# Point mutations in a minibinder against PhnB

Target, PhnB protein from Polyangia (possibly a single domain of it): MRFMMMMMSTEPSESDLPPDPKLGAAIGKFTVEMMKAGVVLMTGGLGPSSMATRIHLEGGVTSAVDGPFPESKELASGFAIIQVKSKEEALEYGRRFMAVHKEALGPSYQGVLEIRPLVGPEDLHR

Starting design, a 94-residue minibinder: DDDDDDDELYKKIEKKAEKIFKKHKDSDYVAEKILKYVKKLVKEYGKEDPEEAEDALYYFYYLFLRHYGNKKSYEVLEKFFEKIFEIFEEFVFQ

Computed backbone of the complex, before any changes:
Amino acid sequence: MRFMMMMMSTEPSESDLPPDPKLGAAIGKFTVEMMKAGVVLMTGGLGPSSMATRIHLEGGVTSAVDGPFPESKELASGFAIIQVKSKEEALEYGRRFMAVHKEALGPSYQGVLEIRPLVGPEDLHR
Amino acid sequence: DDDDDDDELYKKIEKKAEKIFKKHKDSDYVAEKILKYVKKLVKEYGKEDPEEAEDALYYFYYLFLRHYGNKKSYEVLEKFFEKIFEIFEEFVFQ
Repeated sequence: MRFMMMMMSTEPSESDLPPDPKLGAAIGKFTVEMMKAGVVLMTGGLGPSSMATRIHLEGGVTSAVDGPFPESKELASGFAIIQVKSKEEALEYGRRFMAVHKEALGPSYQGVLEIRPLVGPEDLHR
Repeated sequence: DDDDDDDELYKKIEKKAEKIFKKHKDSDYVAEKILKYVKKLVKEYGKEDPEEAEDALYYFYYLFLRHYGNKKSYEVLEKFFEKIFEIFEEFVFQ
């Protein structure tokens, strides 16, 4: 089963960090552990929404709107595509990933990790 | 005990990573440049502060993932991962 994991930037999180070095080191270590377990298919960071462009299609017309997007409540800041045996395994990796943030940033840290299945023959039909 | 040394190390890593990534060469060139710098860091810090050397290695890996996750795929990550882990075991866990 394949899942998209998206680290969602809340207003404080996106505005606070490009990476805290200690959090960055801890994420790097956890990602190495996931890769050694063979579960990571792809991962990466995303630039802030100030570097983003949205292309809208309305009434048959396209238009481009450059960020930042302050009215958007949740913006992805990083992602991973993982392959695991079950949703429960994906959630366990997600809980461990968020525990990394708690350890590095402290118990007052608030964040959202979204875990969604990929839609393909091997993910949803089997 | 003093966080000023930690900040200076991480800034050195960030500056070196930025310089290496601006070259935009093939995956083997980038991996070799990173490995050379990582070996230097491990020799400088690893015997005196192995925990700090470990954090520095993983911070380099984190920066690498952010840069190559968007443009270059897992081939470079796998080579970097293997080489970093070898250096790490040689100087930090031995």

The site centres on a target helix running from P21 to K36, along with the neighbouring strand L41 to G45 and nearby loops. The binder meets it with helices 1, 3 and 4. All structures and binding outcomes here are computed predictions, not measurements. Each variant adds one mutation to the running best, initially the starting design, and is compared with it.

## E to D at position 14

In binder helix 1, E14 just grazes the target's P21. Shortening it sends computed binding down. D14 holds no consistent contact, and two other binder contacts vanish: the D6 salt bridge to target K22, and F85 against target K36. Aspartate's weaker helix preference may contribute.

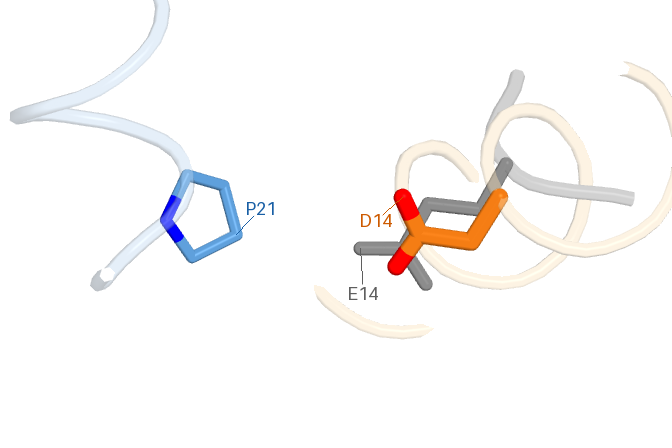
E to D at position 14 near target P21, with the old side chain gray, the new one orange and target residues blue. Dashes in these pictures mark polar contacts in a single prediction; the discussion ignores those that don't recur across predictions.

## Y to G at position 58

The binder's Y58, in helix 3, lies across target A25, G28, K29 and V32. The modelled interaction gets weaker without its ring. Glycine only skims the helix, and new contacts, including a salt bridge from binder D55 to target K29, apparently cannot replace the lost cover.

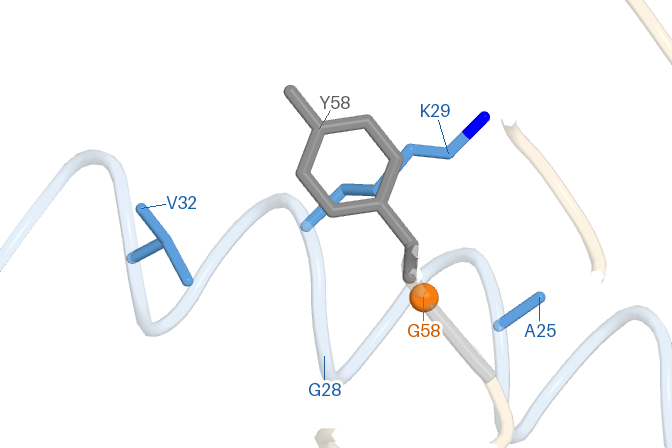
Y to G at position 58, with target A25, G28, K29 and V32.

## Y to A at position 62

Y62, also in binder helix 3, rests against target G24 and I27. Alanine is predicted to impair binding severely, and the complex can no longer be modelled with confidence. A target glycine leaves room for a ring to sit close to the helix, space that a methyl group probably cannot fill.

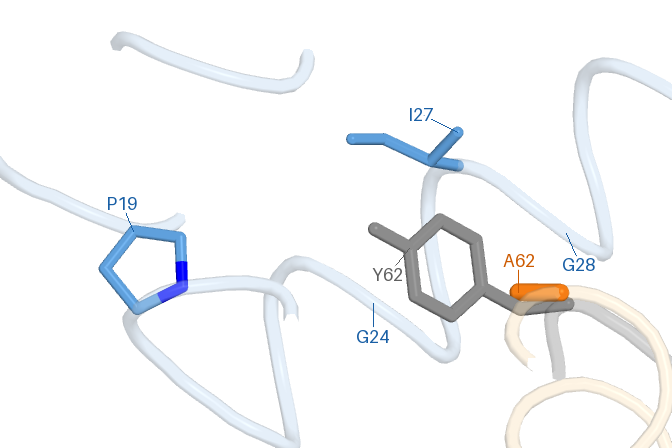
Y to A at position 62, with target P19, G24, I27 and G28.

## D to A at position 6

D6 in binder helix 1 forms a salt bridge with target K22. Computed binding holds about level. A6 has no lasting contact, while binder Y59 picks up target P18. The bridge seems dispensable, as solvent-exposed charge pairs often are.

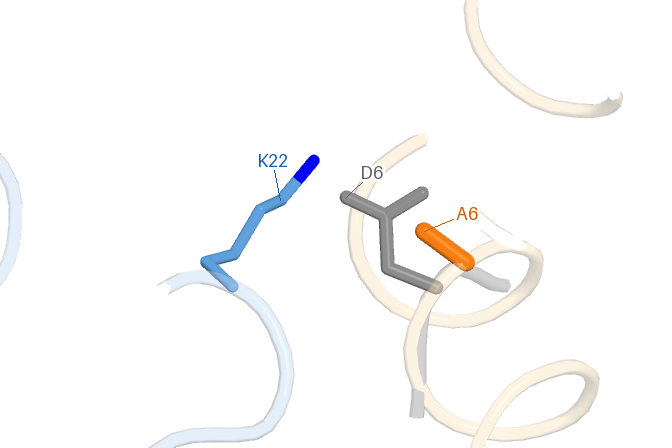
D to A at position 6, with target K22.

## F to R at position 85

In binder helix 4, F85 leans on target K36. The swap leaves the modelled interaction essentially unchanged. R85 brings a positive charge close to the lysine, but both flexible side chains can probably turn toward solvent. The starting design remains the running best.

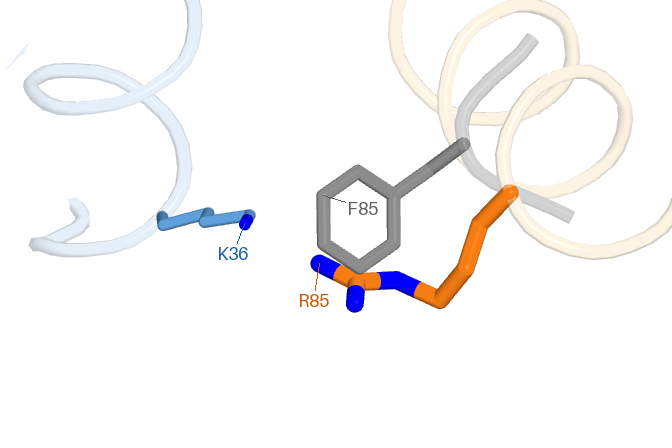
F to R at position 85, with target K36.

## G to E at position 69

G69, in a binder loop, brushes target M42, T43 and G44. Computed binding goes down, and the variant's placement on the target becomes uncertain. Glutamate may crowd the strand or disfavor a loop shape that glycine allows.

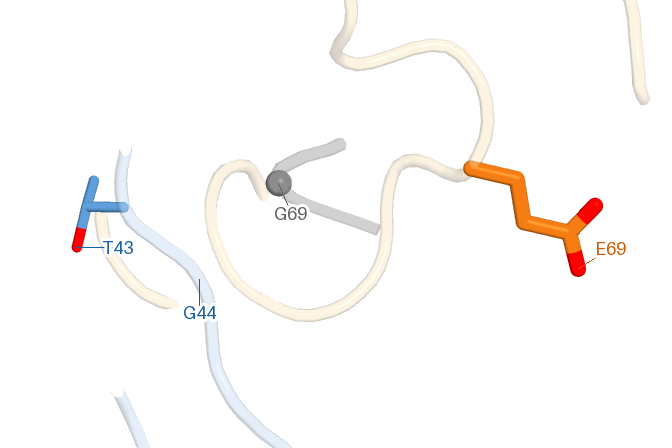
G to E at position 69, with the variant laid onto the earlier design's pose beside target T43 and G44.

## Y to R at position 74

Y74 in binder helix 4 contacts target M35, V40, L41 and M42, and hydrogen-bonds to the backbone of M42 and T43. Arginine is predicted to improve binding greatly, and this variant becomes the running best.

R74 lies against target M35 and G38 and hydrogen-bonds to the V40 backbone. Binder Y59 gains target P18 and binder E78 gains M35, while binder Y58 loses G28 and F85 loses K36. The flexible arginine may let the whole binder seat better, even though it touches fewer residues than the tyrosine did.

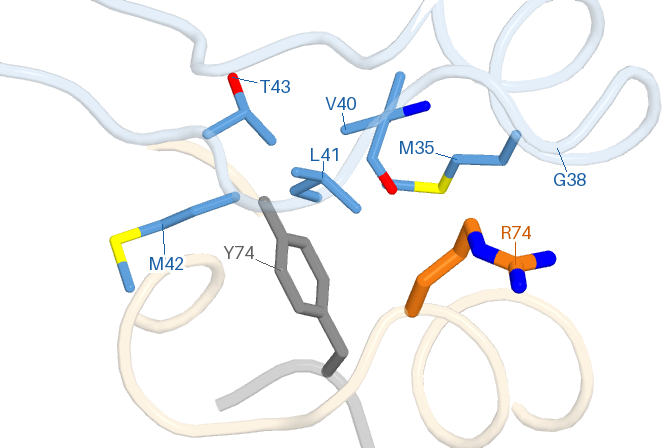
Y to R at position 74, with target M35, G38 and V40 to T43.

## L to Q at position 65

The binder's L65, in helix 3, sits against target T31 and M35. The modelled interaction gets much weaker. Q65 makes only glancing contact with target T43, and binder R66 loses its backbone hydrogen bond to target G45. A polar amide probably suits this largely nonpolar patch poorly.

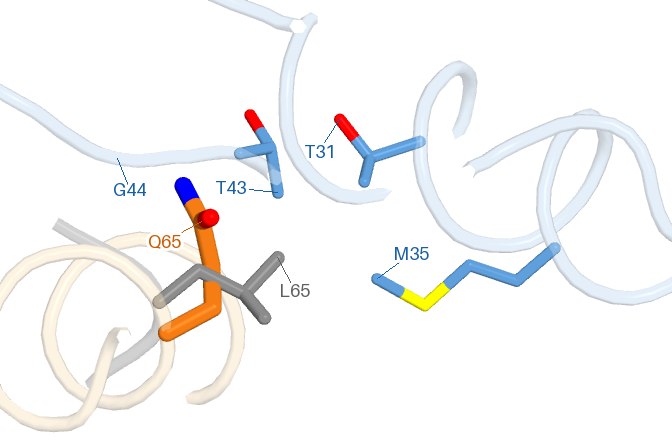
L to Q at position 65, with target T31, M35, T43 and G44.

## D to N at position 55

D55 in binder helix 3 is only lightly in touch with target A25. Removing its charge makes no appreciable difference to computed binding. N55 keeps the same faint contact, suggesting a peripheral position.

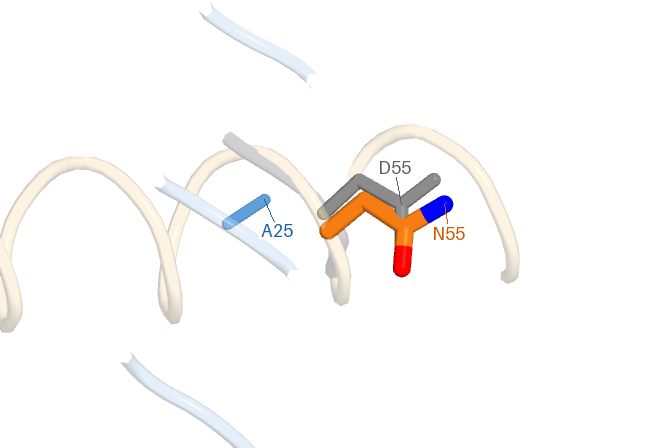
D to N at position 55, with target A25.

## R to M at position 66

In the running best, R66 of helix 3 hydrogen-bonds to the backbone of target D16, L46 and S77. It also lies against target G45, and the two share a backbone hydrogen bond. With methionine, computed binding drops sharply. M66 keeps the G45 interactions and adds G44, but it cannot donate side-chain hydrogen bonds, the likely cause of the drop.

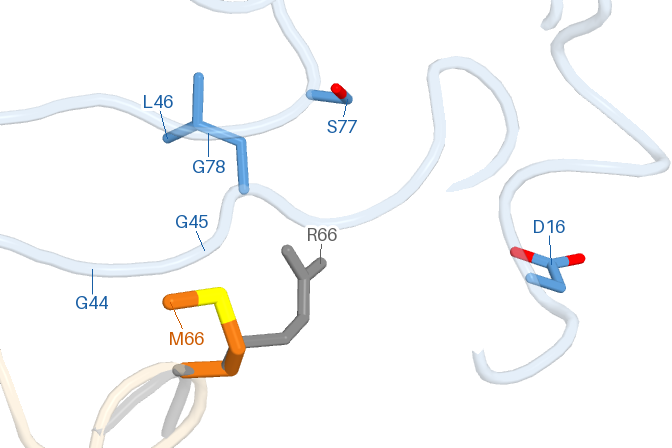
R to M at position 66, with target D16, G44, G45, L46 and S77.

## R to A at position 66

The same binder arginine, linked to target D16, G45, L46 and S77, is cut back to a methyl group. This is predicted to impair binding heavily. A66 scarcely reaches G45, and binder L65 loses target M35. Both substitutions point to the guanidinium group's hydrogen bonds as an anchor.

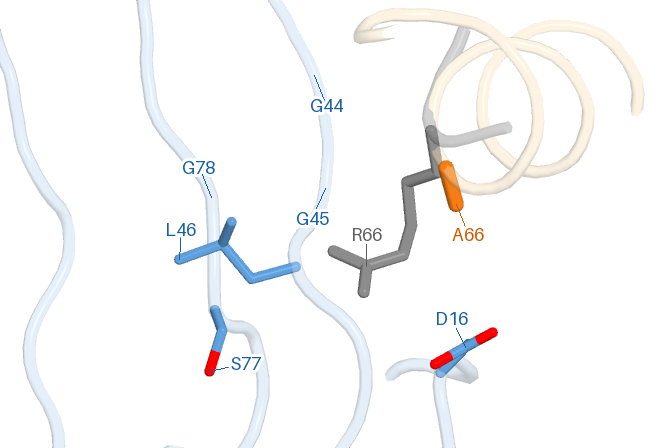
R to A at position 66, with target D16, G44, G45, L46 and S77.

## F to V at position 81

F81 in binder helix 4 covers target V32. The smaller side chain makes the modelled interaction weaker. V81 still reaches V32, but binder E78 loses target M35. Valine probably fills this nonpolar space less fully.

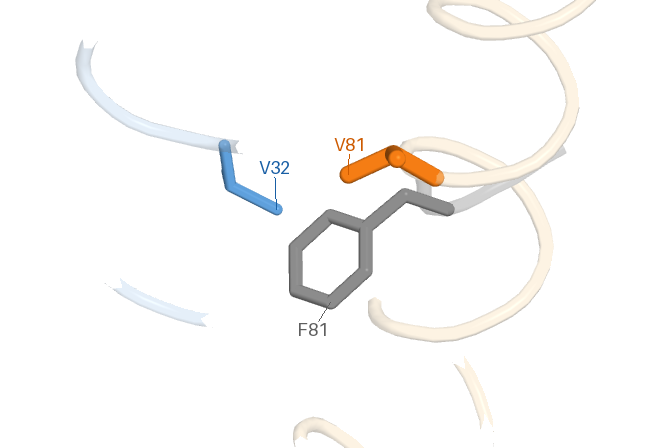
F to V at position 81, with target V32.

## E to I at position 78

The binder's E78, in helix 4, touches target M35 and hydrogen-bonds to the K36 backbone. Computed binding goes up, so isoleucine joins R74 in the running best. I78 nestles against both M35 and K36, while binder Y61 gains M35 and binder F81 gains K36. Nonpolar contact with methionine and the lysine's carbon chain appears to outweigh the lost hydrogen bond.

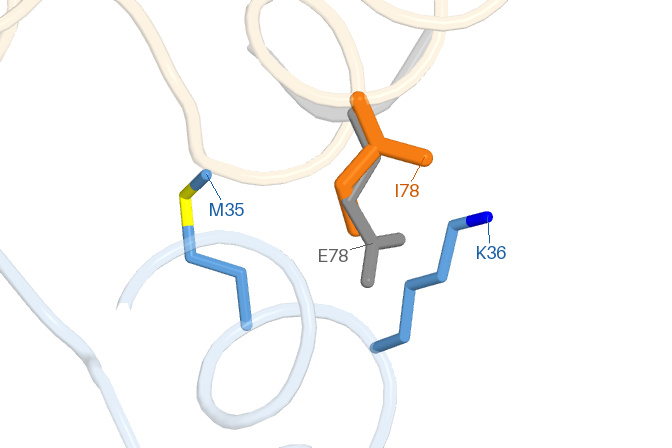
E to I at position 78, with target M35 and K36.

## Y to F at position 61

Y61 in binder helix 3 now spans target V32 and M35. Removing its hydroxyl is predicted to impair binding. F61 keeps only V32, and binder F81 loses target K36. No hydrogen bond to the target explains this, so the hydroxyl may simply extend the ring's reach.

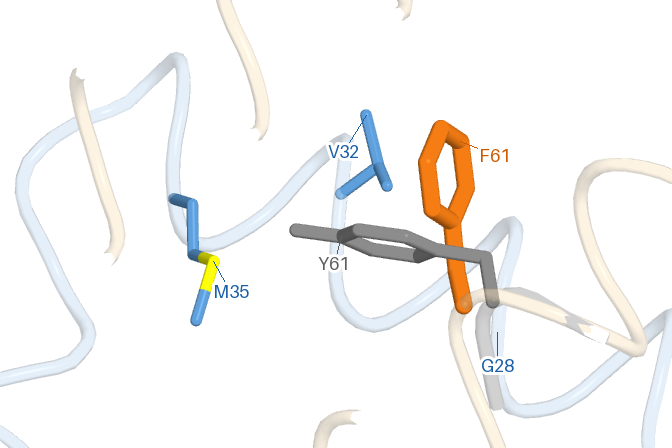
Y to F at position 61, with target G28, V32 and M35.

## L to S at position 65

At this stage the binder's L65 rests on target T31. Computed binding falls steeply with serine. S65 only brushes target T43 and G44, and binder Y61 shifts from target M35 to G28. Serine and glutamine differ in size but are both polar, which suggests that this spot needs nonpolar bulk.

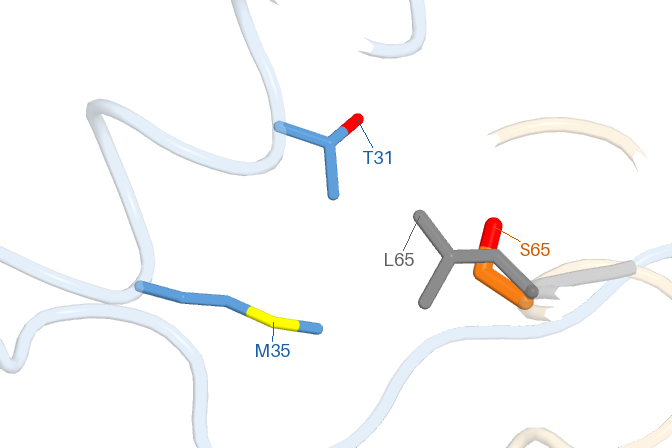
L to S at position 65, with target T31 and M35.

## Y to W at position 58

In the running best, Y58 contacts target A25 and K29. The larger ring makes the modelled interaction weaker. W58 adds target G28 and V32, and binder R74 regains a hydrogen bond to the V40 backbone, but binder Y59 loses A25. The indole may displace its neighbour, so wider contact need not mean a better fit.

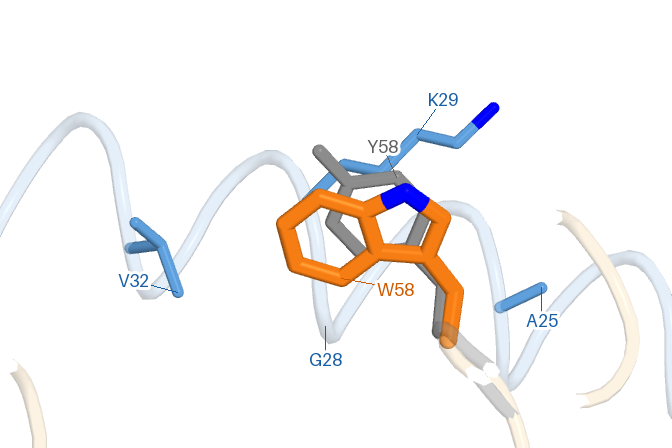
Y to W at position 58, with target A25, G28, K29 and V32.

## Y to G at position 58, with R74 and I78 present

Glycine again replaces the binder tyrosine that lies over target A25 and K29. This time computed binding goes far down. G58 hardly meets the helix, binder Y59 loses target G24 and A25, and binder Y10 loses K22. A new salt bridge from binder E82 to target K36 does not compensate. Tyrosine seems to be the size that covers this surface while keeping Y59 in place.

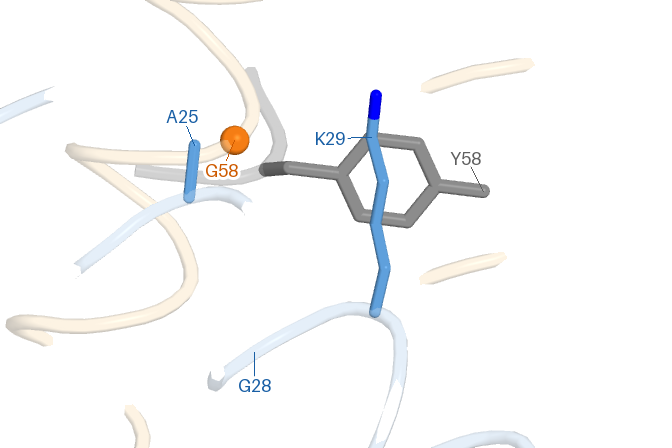
Y to G at position 58, with target A25, G28 and K29.

## D to E at position 55

The binder's D55, which grazes target A25, is lengthened by one carbon. Predicted binding stays much the same. E55 skims target K22 and A25, while binder Y10 loses K22. Like the asparagine variant, this suggests a tolerant edge position.

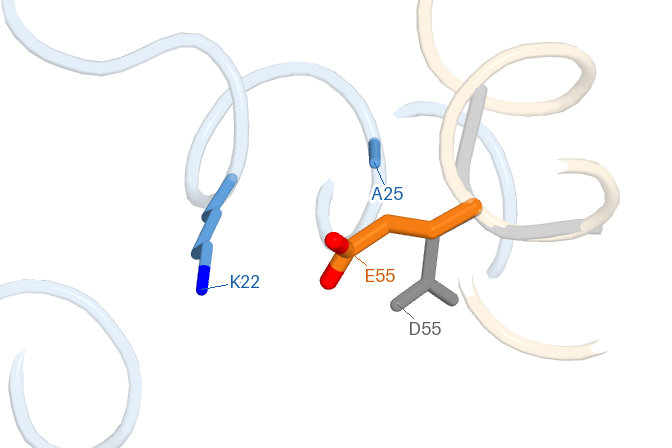
D to E at position 55, with target K22 and A25.

## L to V at position 63

L63 in binder helix 3 makes marginal contact with target L17. Valine is predicted to impair binding. V63 sits against target L17 and P18, and binder A17 and E18 also reach L17, but binder E14 loses L17 and R74 loses target M35. The contacts give no clear explanation, though valine's lower helix preference may matter.

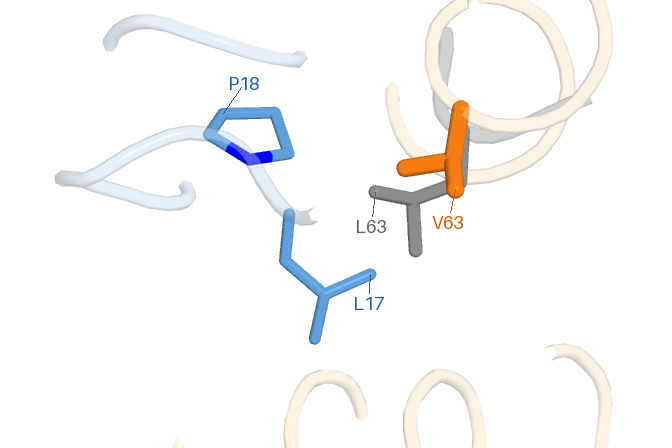
L to V at position 63, with target L17 and P18.

## The best design

The overall best carries Y to R at position 74 and E to I at position 78. Its computed binding is far stronger than that of the starting design, and its interface is modelled with confidence.

Final sequence: DDDDDDDELYKKIEKKAEKIFKKHKDSDYVAEKILKYVKKLVKEYGKEDPEEAEDALYYFYYLFLRHYGNKKSREVLIKFFEKIFEIFEEFVFQ

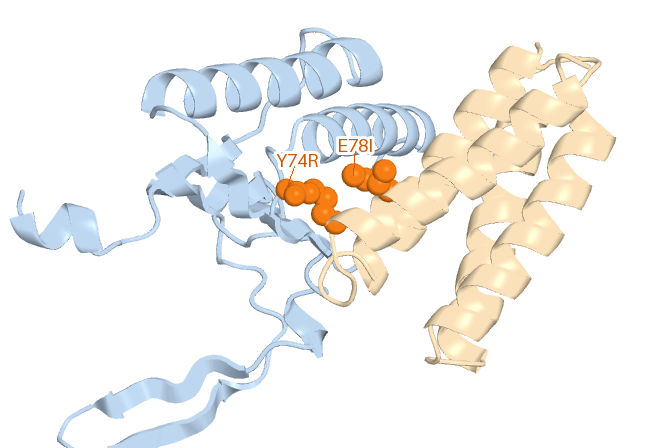
The whole final complex, with the target pale blue, the binder pale orange and side chains that differ from the start as orange spheres.

## What this target wants from a binder

The predictions favor a broad aromatic and nonpolar face against the target helix. On binder helix 3, that means tyrosines at 58, 61 and 62 and leucine at 65, together covering the target from G24 to M35. On helix 4, they favor isoleucine over glutamate at 78 and phenylalanine over valine at 81, around target V32, M35 and K36.

Two binder arginines flank this face. R66 supplies hydrogen bonds to the target backbone at D16, L46 and S77, and R74 is strongly favored over tyrosine beside M35. Binder positions 6, 55 and 85 tolerate the changes tried, so charge pairing at the rim appears to matter little.

The predictions disfavor small residues at binder positions 58 and 62, tryptophan at 58, phenylalanine at 61, polar residues at 65 and nonpolar replacements for R66. They also favor keeping E14, L63 and the loop's G69, even though these residues make little direct contact with the target.